# Side-chain swaps in an antibody Fv against a Phyllobacterium Lrp-family regulator

The starting design was an antibody Fv that sat with its VH loops against a DNA-binding Lrp-family transcriptional regulator from Phyllobacterium, possibly a single domain of that protein. All structures and binding outcomes here were predicted, and none was measured.

Target sequence: MKPVFLQLQCAPGKTYEVAKTLFEREIVSELYSTSGEFDLLAKIYIPEDQDIGKFININVLDIAGIARSLTTLTFTAF

Starting design: VH: QVQLVQSGAEVAKPGTSVKLSCKASGYGFYALIIQWVKQRPGQGLEWIGTIYPYNGKTGYAQKFQGKATLTADKSSKTVYMHLSSLASEDSAVYYCARNNLVQPHARGYWGQGTSVTVSS VL: DIVMTQSHLSMSTSLGDPVSITCKASQDISDYVAWYQQKPGQSPRRLIYSNKPSLIGVPDRFTGSGAGTDFTFTISSVQAEDLAVYYCQQFLNNRWTFGGGTKLEIK

The two are predicted to dock like this:
Amino acid sequence: MKPVFLQLQCAPGKTYEVAKTLFEREIVSELYSTSGEFDLLAKIYIPEDQDIGKFININVLDIAGIARSLTTLTFTAF
Amino acid sequence: QVQLVQSGAEVAKPGTSVKLSCKASGYGFYALIIQWVKQRPGQGLEWIGTIYPYNGKTGYAQKFQGKATLTADKSSKTVYMHLSSLASEDSAVYYCARNNLVQPHARGYWGQGTSVTVSS
Amino acid sequence: DIVMTQSHLSMSTSLGDPVSITCKASQDISDYVAWYQQKPGQSPRRLIYSNKPSLIGVPDRFTGSGAGTDFTFTISSVQAEDLAVYYCQQFLNNRWTFGGGTKLEIK
């Protein structure tokens, strides 16, 4: 499986609910609240046989309270 | 949100076999690890084996090598346990339980258990 | 296979008293230990995972401690609903071994 990082901007007052839903879906290895433009940073492992955009769309982006997302692909782990 | 639903009770004759199922629901099937556990009436918990349903890899307790066979069907999100050469000592409740590869501290869910009775 | 030994098959205690259940591994398993509660007619419930609560809803009175080969599960103040059999379990390399179980009884 390959890691990607996902930053989420949440609707006002919805960050905890979004984080709880992500945790309960058991799809995040690390999940942090963050300062700045985005509210959450998630590390997500995706099977190598799956489309990354489709995986995120199906497994994350249907959660109520997500306003915007930014996906960062990874290549080499040091 | 992840649930494990096991198949119904089985009654079988000695020397025959049975196939039990454990269906997973919810997200994260790709990261599931399914464990099978035996419990005889009034006795403790006994680990049978592990399956990684997404890739089909398995591992068994030495006692259950040749007795139990674990398989998975990704399309139905179902794991199966085949018990061969049934004997009276195979009469037990069999549980499936789950871990998660990517979120190992995740809630440990157990199925409701399947009763197998081997009667002569 | 790693053997997990619970030396007591049963323990009696009074409501409100602390109780500790011990478990010994046949080899070093670091902190790869879990503790389960099973009530009659129910599936086992994991309470403690690597000495931490398994989920948010586990009451604070349940704790686990130890590393290496010697492990302890403690209920700081026993309540009536804590009547159950308690199992230790090792999970090193995703291979499981359970202890024999310790039945907790209330006087």

Numbering is sequential along each chain. Antibody residues are marked VH or VL, and unmarked residues belong to the target.

In CDR-H1, VH Y30 lay among M1, I27, P47 and F55 and hydrogen-bonded to the Y45 backbone, while VH Y27 rested on R25 and N59 and bonded to D62. In CDR-H2, VH Y54 covered P47 and D49, with hydrogen bonds to D49 and Q50.

CDR-H3 gathered around E26: VH R98 formed a salt bridge with it, VH N100 bonded to its backbone and VH A106 leaned against it. VH L101 touched M1, and VH V102 met M1 and Y45. VH Q103 lay against F23, E26 and V28 and hydrogen-bonded to the backbones of F23, I27 and V28.

Each mutant was made from the current lead, the best design so far, and compared with it.

## VH Y30→R/R98→D/A106→P

Relative to the starting design, these swaps seemed in the model to strongly disfavor complex formation. No reliable pose emerged. They removed the ring of VH Y30, put an acid where a base had paired with E26, and constrained the CDR-H3 backbone. Any of these could have been responsible.

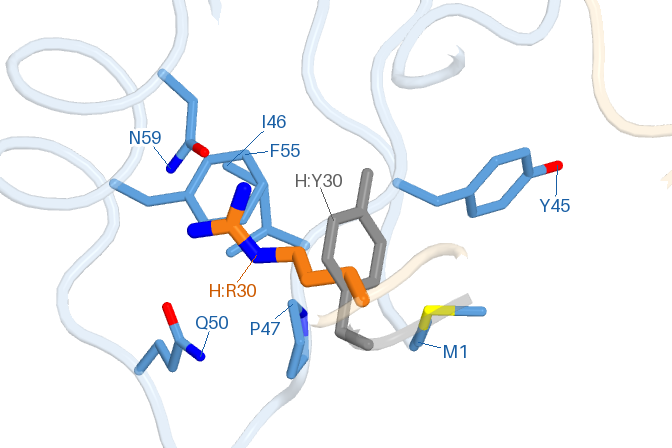
VH Y30→R overlaid on the earlier pose, with the old side chain gray, the new one orange and target residues including M1, Y45, P47 and F55 blue. Here and below, any dashes link polar atoms that lie close in one sampled model; the text goes by what most predictions agree on, which may be fewer bonds.

## VH Y54→F/R107→M/Y109→H

According to the prediction, this mutant bound far worse than the current lead. Its placement was uncertain. Phenylalanine lacks the hydroxyl with which VH Y54 presumably bonded to D49 and Q50. VH R107 and VH Y109 had only grazed E26, although losing a positive charge near that acid may also have mattered.

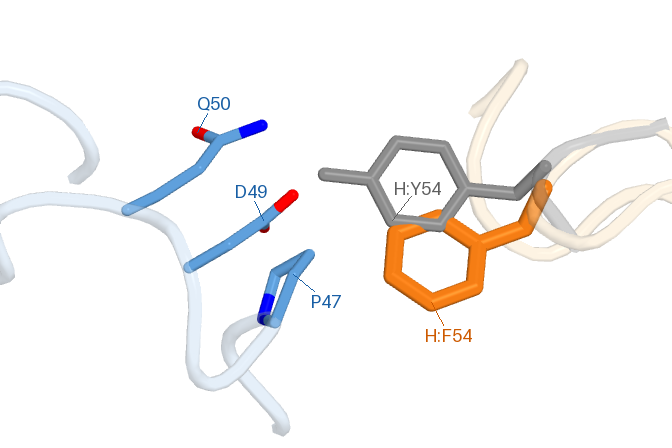
VH Y54→F overlaid on the earlier pose, beside P47, D49 and Q50.

## VH Y54→F/V102→I/R107→K

Predicted affinity following these swaps turned out lower. The new contacts could not be established. The hydroxyl was again missing, and a larger side chain replaced the valine against M1 and Y45. Keeping the charge at VH 107 may explain the milder loss, but the two mutants also differed elsewhere.

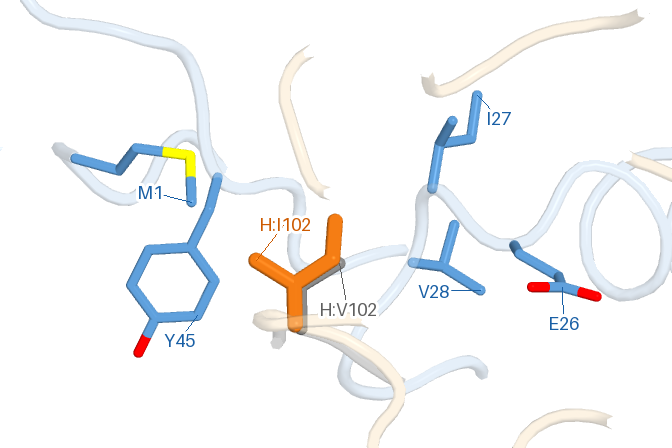
VH V102→I near M1, I27 and Y45.

## VH Y27→A/G28→S/Y30→I

Following these swaps, the modelled complex showed severely impaired binding. It had no dependable pose. Both contacting rings of CDR-H1 were gone, which plausibly cost packing from R25 across to F55. The effect of serine at the lightly contacting VH 28 could not be separated out.

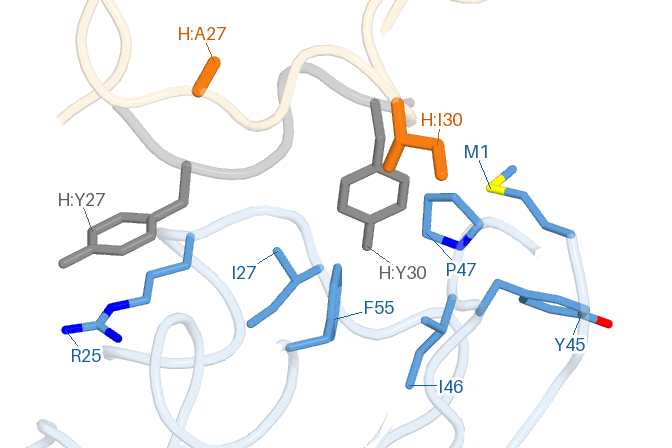
VH Y27→A/Y30→I overlaid on the earlier pose, near R25, I27, P47 and F55.

## VH Y27→H

With this single swap, predicted binding moved downward. Histidine is shorter than tyrosine and may have failed to reach D62, although the structure was too uncertain to confirm this.

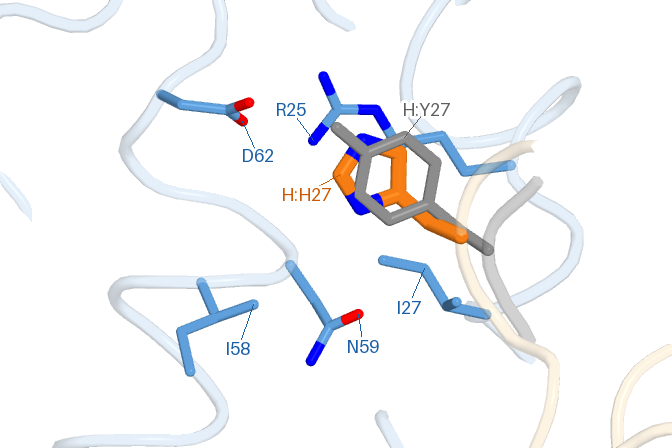
VH Y27→H beside R25, N59 and D62.

## VH Y30→E

This swap probably impaired binding, the model suggested. No convincing pose was found. A carboxylate would be poorly solvated among M1, I27, P47 and F55, and would lack the broad face that tyrosine had offered this nonpolar pocket.

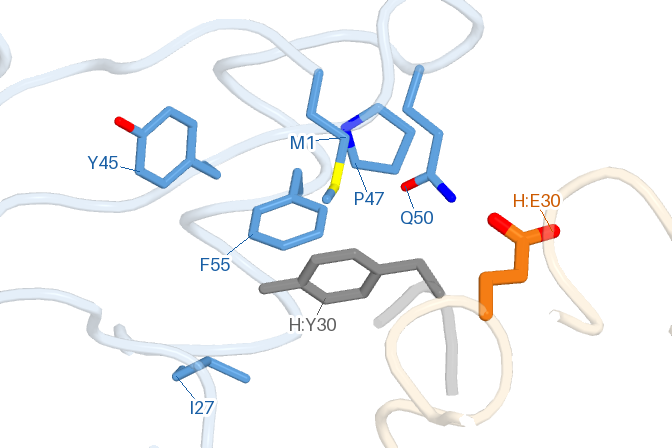
VH Y30→E overlaid on the earlier pose, among M1, I27, P47 and F55.

## VH Y27→H/P53→T

Relative to the current lead, this pair seemed to leave predicted complex formation about the same. VH H27 still rested on R25 and N59, but bonded to N59 instead of D62. VH T53 made no lasting contact, while its neighbour VH Y54 gave up D49 and Q50 and gained M1. Because histidine alone had been unfavorable, threonine may have compensated by altering the loop. The pair was not kept.

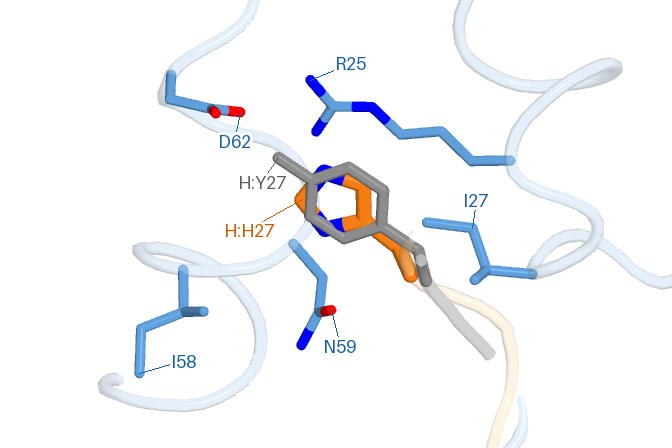
VH Y27→H with R25, I58, N59 and D62.

## VH Y27→H/G28→A/R98→K

According to the prediction, this mutant bound better than the current lead. VH H27 lay on R25 and bonded to N59. VH A28 set a methyl group against E26, where glycine had only brushed the surface, and VH K98 preserved the salt bridge. Since histidine had not helped alone, the alanine or lysine probably contributed, but neither was isolated. This mutant became the current lead.

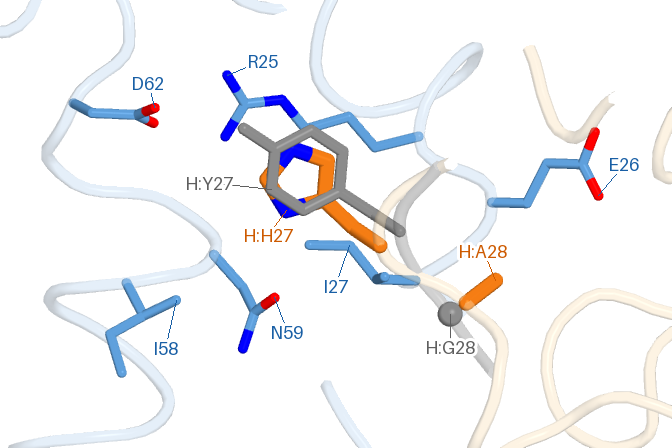
VH Y27→H/G28→A near R25, E26 and N59.

## VH A28→R/Y30→W/Q103→S

Computed affinity after these swaps turned out much lower. The Fv could not be placed with confidence. Arginine and tryptophan may have crowded E26 and the nonpolar pocket, respectively, while serine was probably too short to reproduce glutamine's bonds to the target backbone.

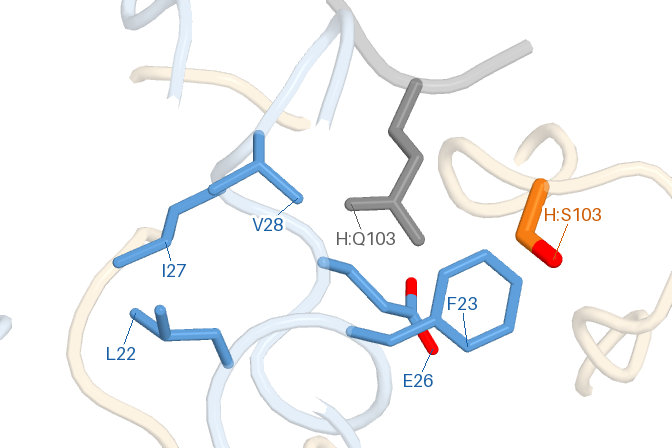
VH Q103→S overlaid on the earlier pose, beside F23, I27 and V28.

## VH H27→R/V102→N

Following this pair, the complex showed greatly weakened binding in the prediction. Its geometry was unresolved. VH V102 had lain against M1, I27 and Y45 in the current lead, a surface ill suited to a polar amide. Arginine at VH 27 may also have been repelled by R25.

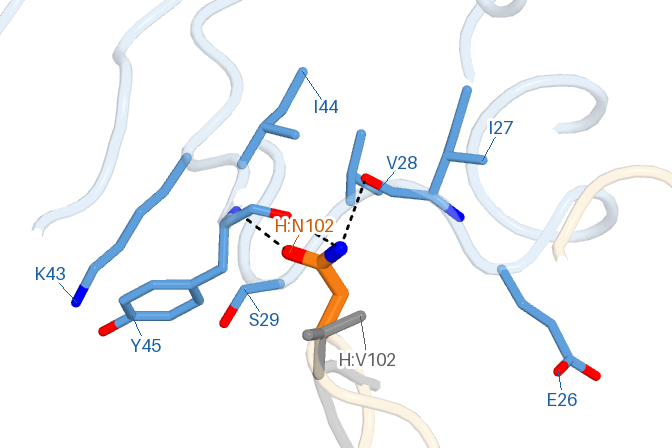
VH V102→N near I27, V28 and Y45.

## VH Q103→G

The direction of predicted binding for this swap was downward. Although no trustworthy structure resulted, glycine has no side chain with which to cover F23 or bond to the backbone of F23, I27 and V28, and it may also have loosened the loop.

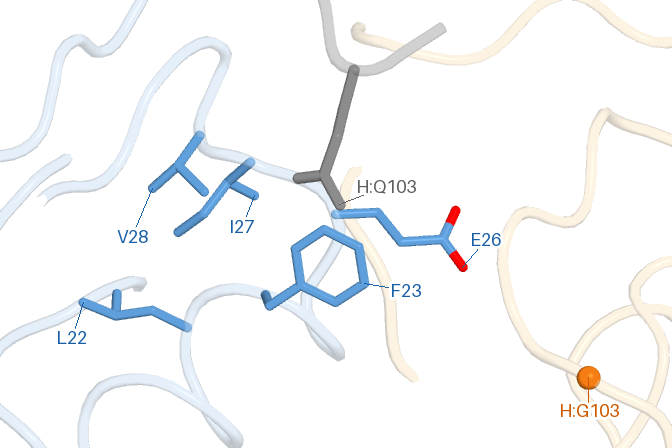
VH Q103→G overlaid on the earlier pose, with F23, E26, I27 and V28.

## VH N100→M

This swap probably impaired binding severely, judging by the model. The new contacts were undetermined. Asparagine had hydrogen-bonded to the E26 backbone, a role that the longer, nonpolar methionine was unlikely to fill.

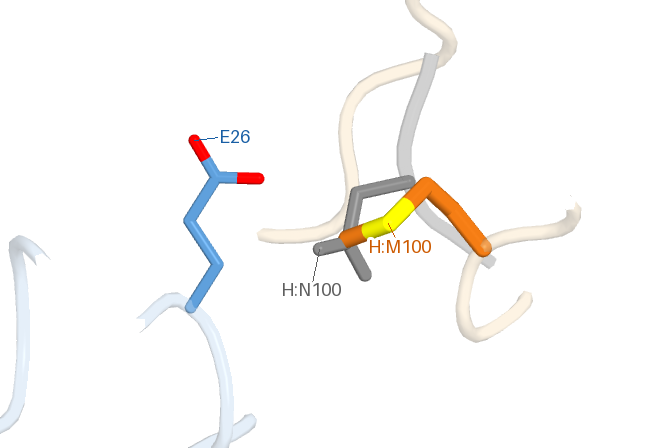
VH N100→M beside E26.

## VH Y54→R

Relative to the current lead, this swap seemed to leave modelled complex formation essentially unaffected. Arginine stayed against P47 but lost the tyrosine's contacts with D49 and, despite its charge, formed no salt bridge there. The D49 bond therefore appeared dispensable. The swap was not carried forward.

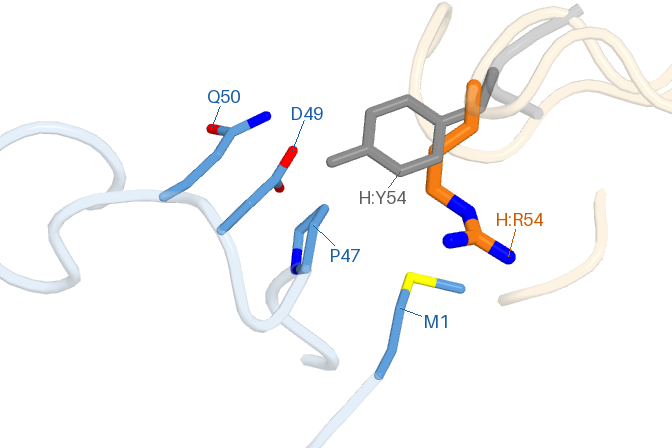
VH Y54→R near M1, P47, D49 and Q50.

## VH Y30→E/Q103→T

This mutant was predicted to bind far worse than the current lead. It settled into no clear pose. Glutamate had already been unfavorable at the nonpolar pocket, and the short, branched threonine probably could not span the distance to the target backbone.

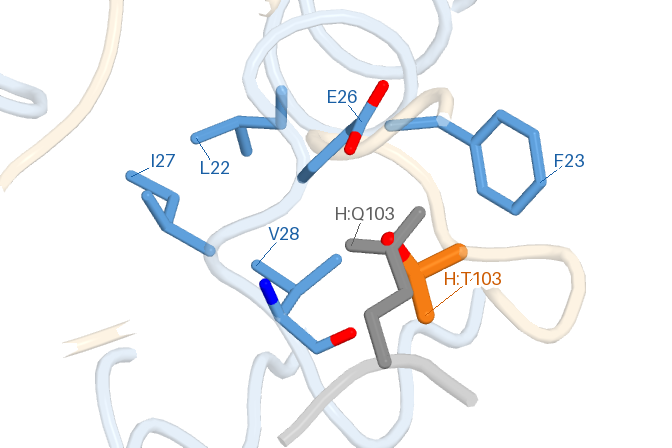
VH Q103→T overlaid on the earlier pose, near F23, I27 and V28.

## VH Q103→R

Predicted affinity following this swap turned out much lower. No firm contacts could be assigned. Arginine has ample reach, but it is bulkier than glutamine and its side chain only donates hydrogen bonds. Together with the shorter replacements, this suggested that the site needed both the length and the neutral amide of glutamine.

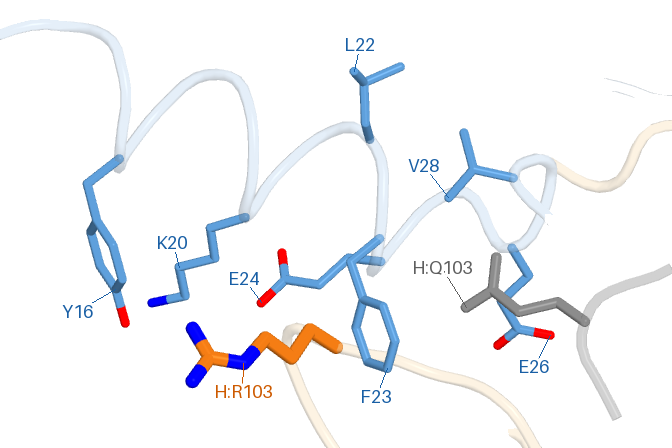
VH Q103→R overlaid on the earlier pose, near F23, E24, E26 and V28.

## VH P53→T/P104→L

Following these swaps, the modelled complex showed improved binding. Neither position held a steady contact before or after. VH Y54 gained packing against M1 and lost its bond to D49, as in the earlier mutant containing VH T53. Replacing the prolines may have let the loops settle better, but the contacts did not show which swap mattered. Both entered the current lead.

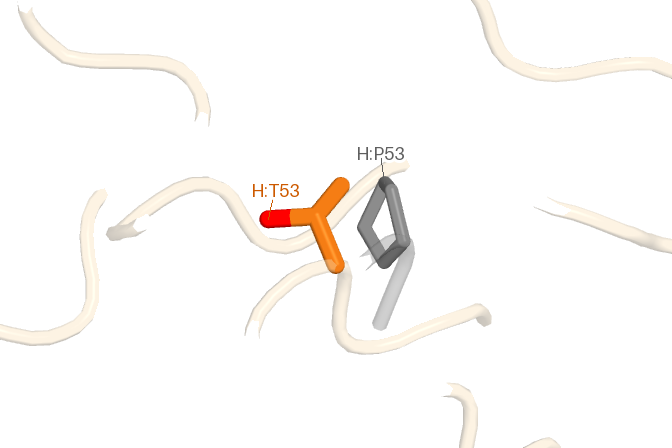
VH P53→T, with no target residue close enough to draw.

## VL S54→D

This swap probably improved binding, according to the model. Neither serine nor aspartate at this CDR-L2 position engaged the target steadily, but the adjacent VL L55 now rested on F23. The benefit may thus have been indirect, arising from that hydrophobic contact. The swap was kept.

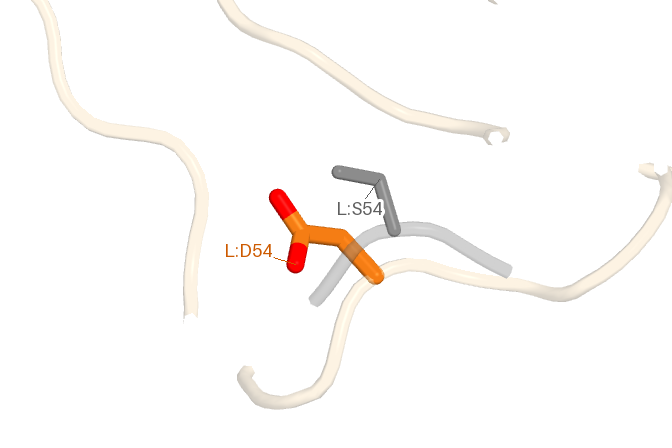
VL S54→D, with no target residue near enough to be shown.

## VH Y27→H/G28→A/P53→T/R98→K/P104→L with VL S54→D

The best design overall combined these swaps. It was predicted to bind far better than the starting design, and its interface was modelled with moderate confidence.

Final design: VH: QVQLVQSGAEVAKPGTSVKLSCKASGHAFYALIIQWVKQRPGQGLEWIGTIYTYNGKTGYAQKFQGKATLTADKSSKTVYMHLSSLASEDSAVYYCAKNNLVQLHARGYWGQGTSVTVSS VL: DIVMTQSHLSMSTSLGDPVSITCKASQDISDYVAWYQQKPGQSPRRLIYSNKPDLIGVPDRFTGSGAGTDFTFTISSVQAEDLAVYYCQQFLNNRWTFGGGTKLEIK

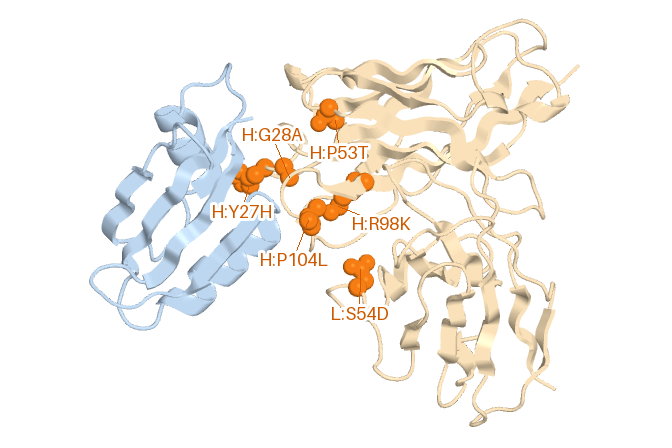
The whole final complex, with the target pale blue, the Fv pale orange and side chains that differ from the start as orange spheres.

## What the target wanted from a binder

The predictions favored tyrosine at VH 30 in the pocket of M1, I27, P47 and F55, and neutral amides at VH 100 and VH 103 to bond with the target backbone. Single swaps supported each of these. Less directly, they favored a positive charge at VH 98 and small side chains at VH 28 and VH 106 around E26, with a compact hydrophobic residue at VH 102.

The remaining contacts appeared more adaptable. VH 27 accepted histidine alongside other swaps, and VH 54 accepted tyrosine or arginine against P47. Predicted gains also came from positions without steady contacts, through the joint replacement of the prolines at VH 53 and VH 104, and through an aspartate at VL 54 that accompanied the meeting of VL L55 with F23.

The predictions argued against charge at VH 30, methionine at VH 100, and either shortening or enlarging VH Q103. An acid at VH 98, a polar residue at VH 102 and arginine at VH 27 or VH 28 also looked unfavorable, although each was tested only in combination.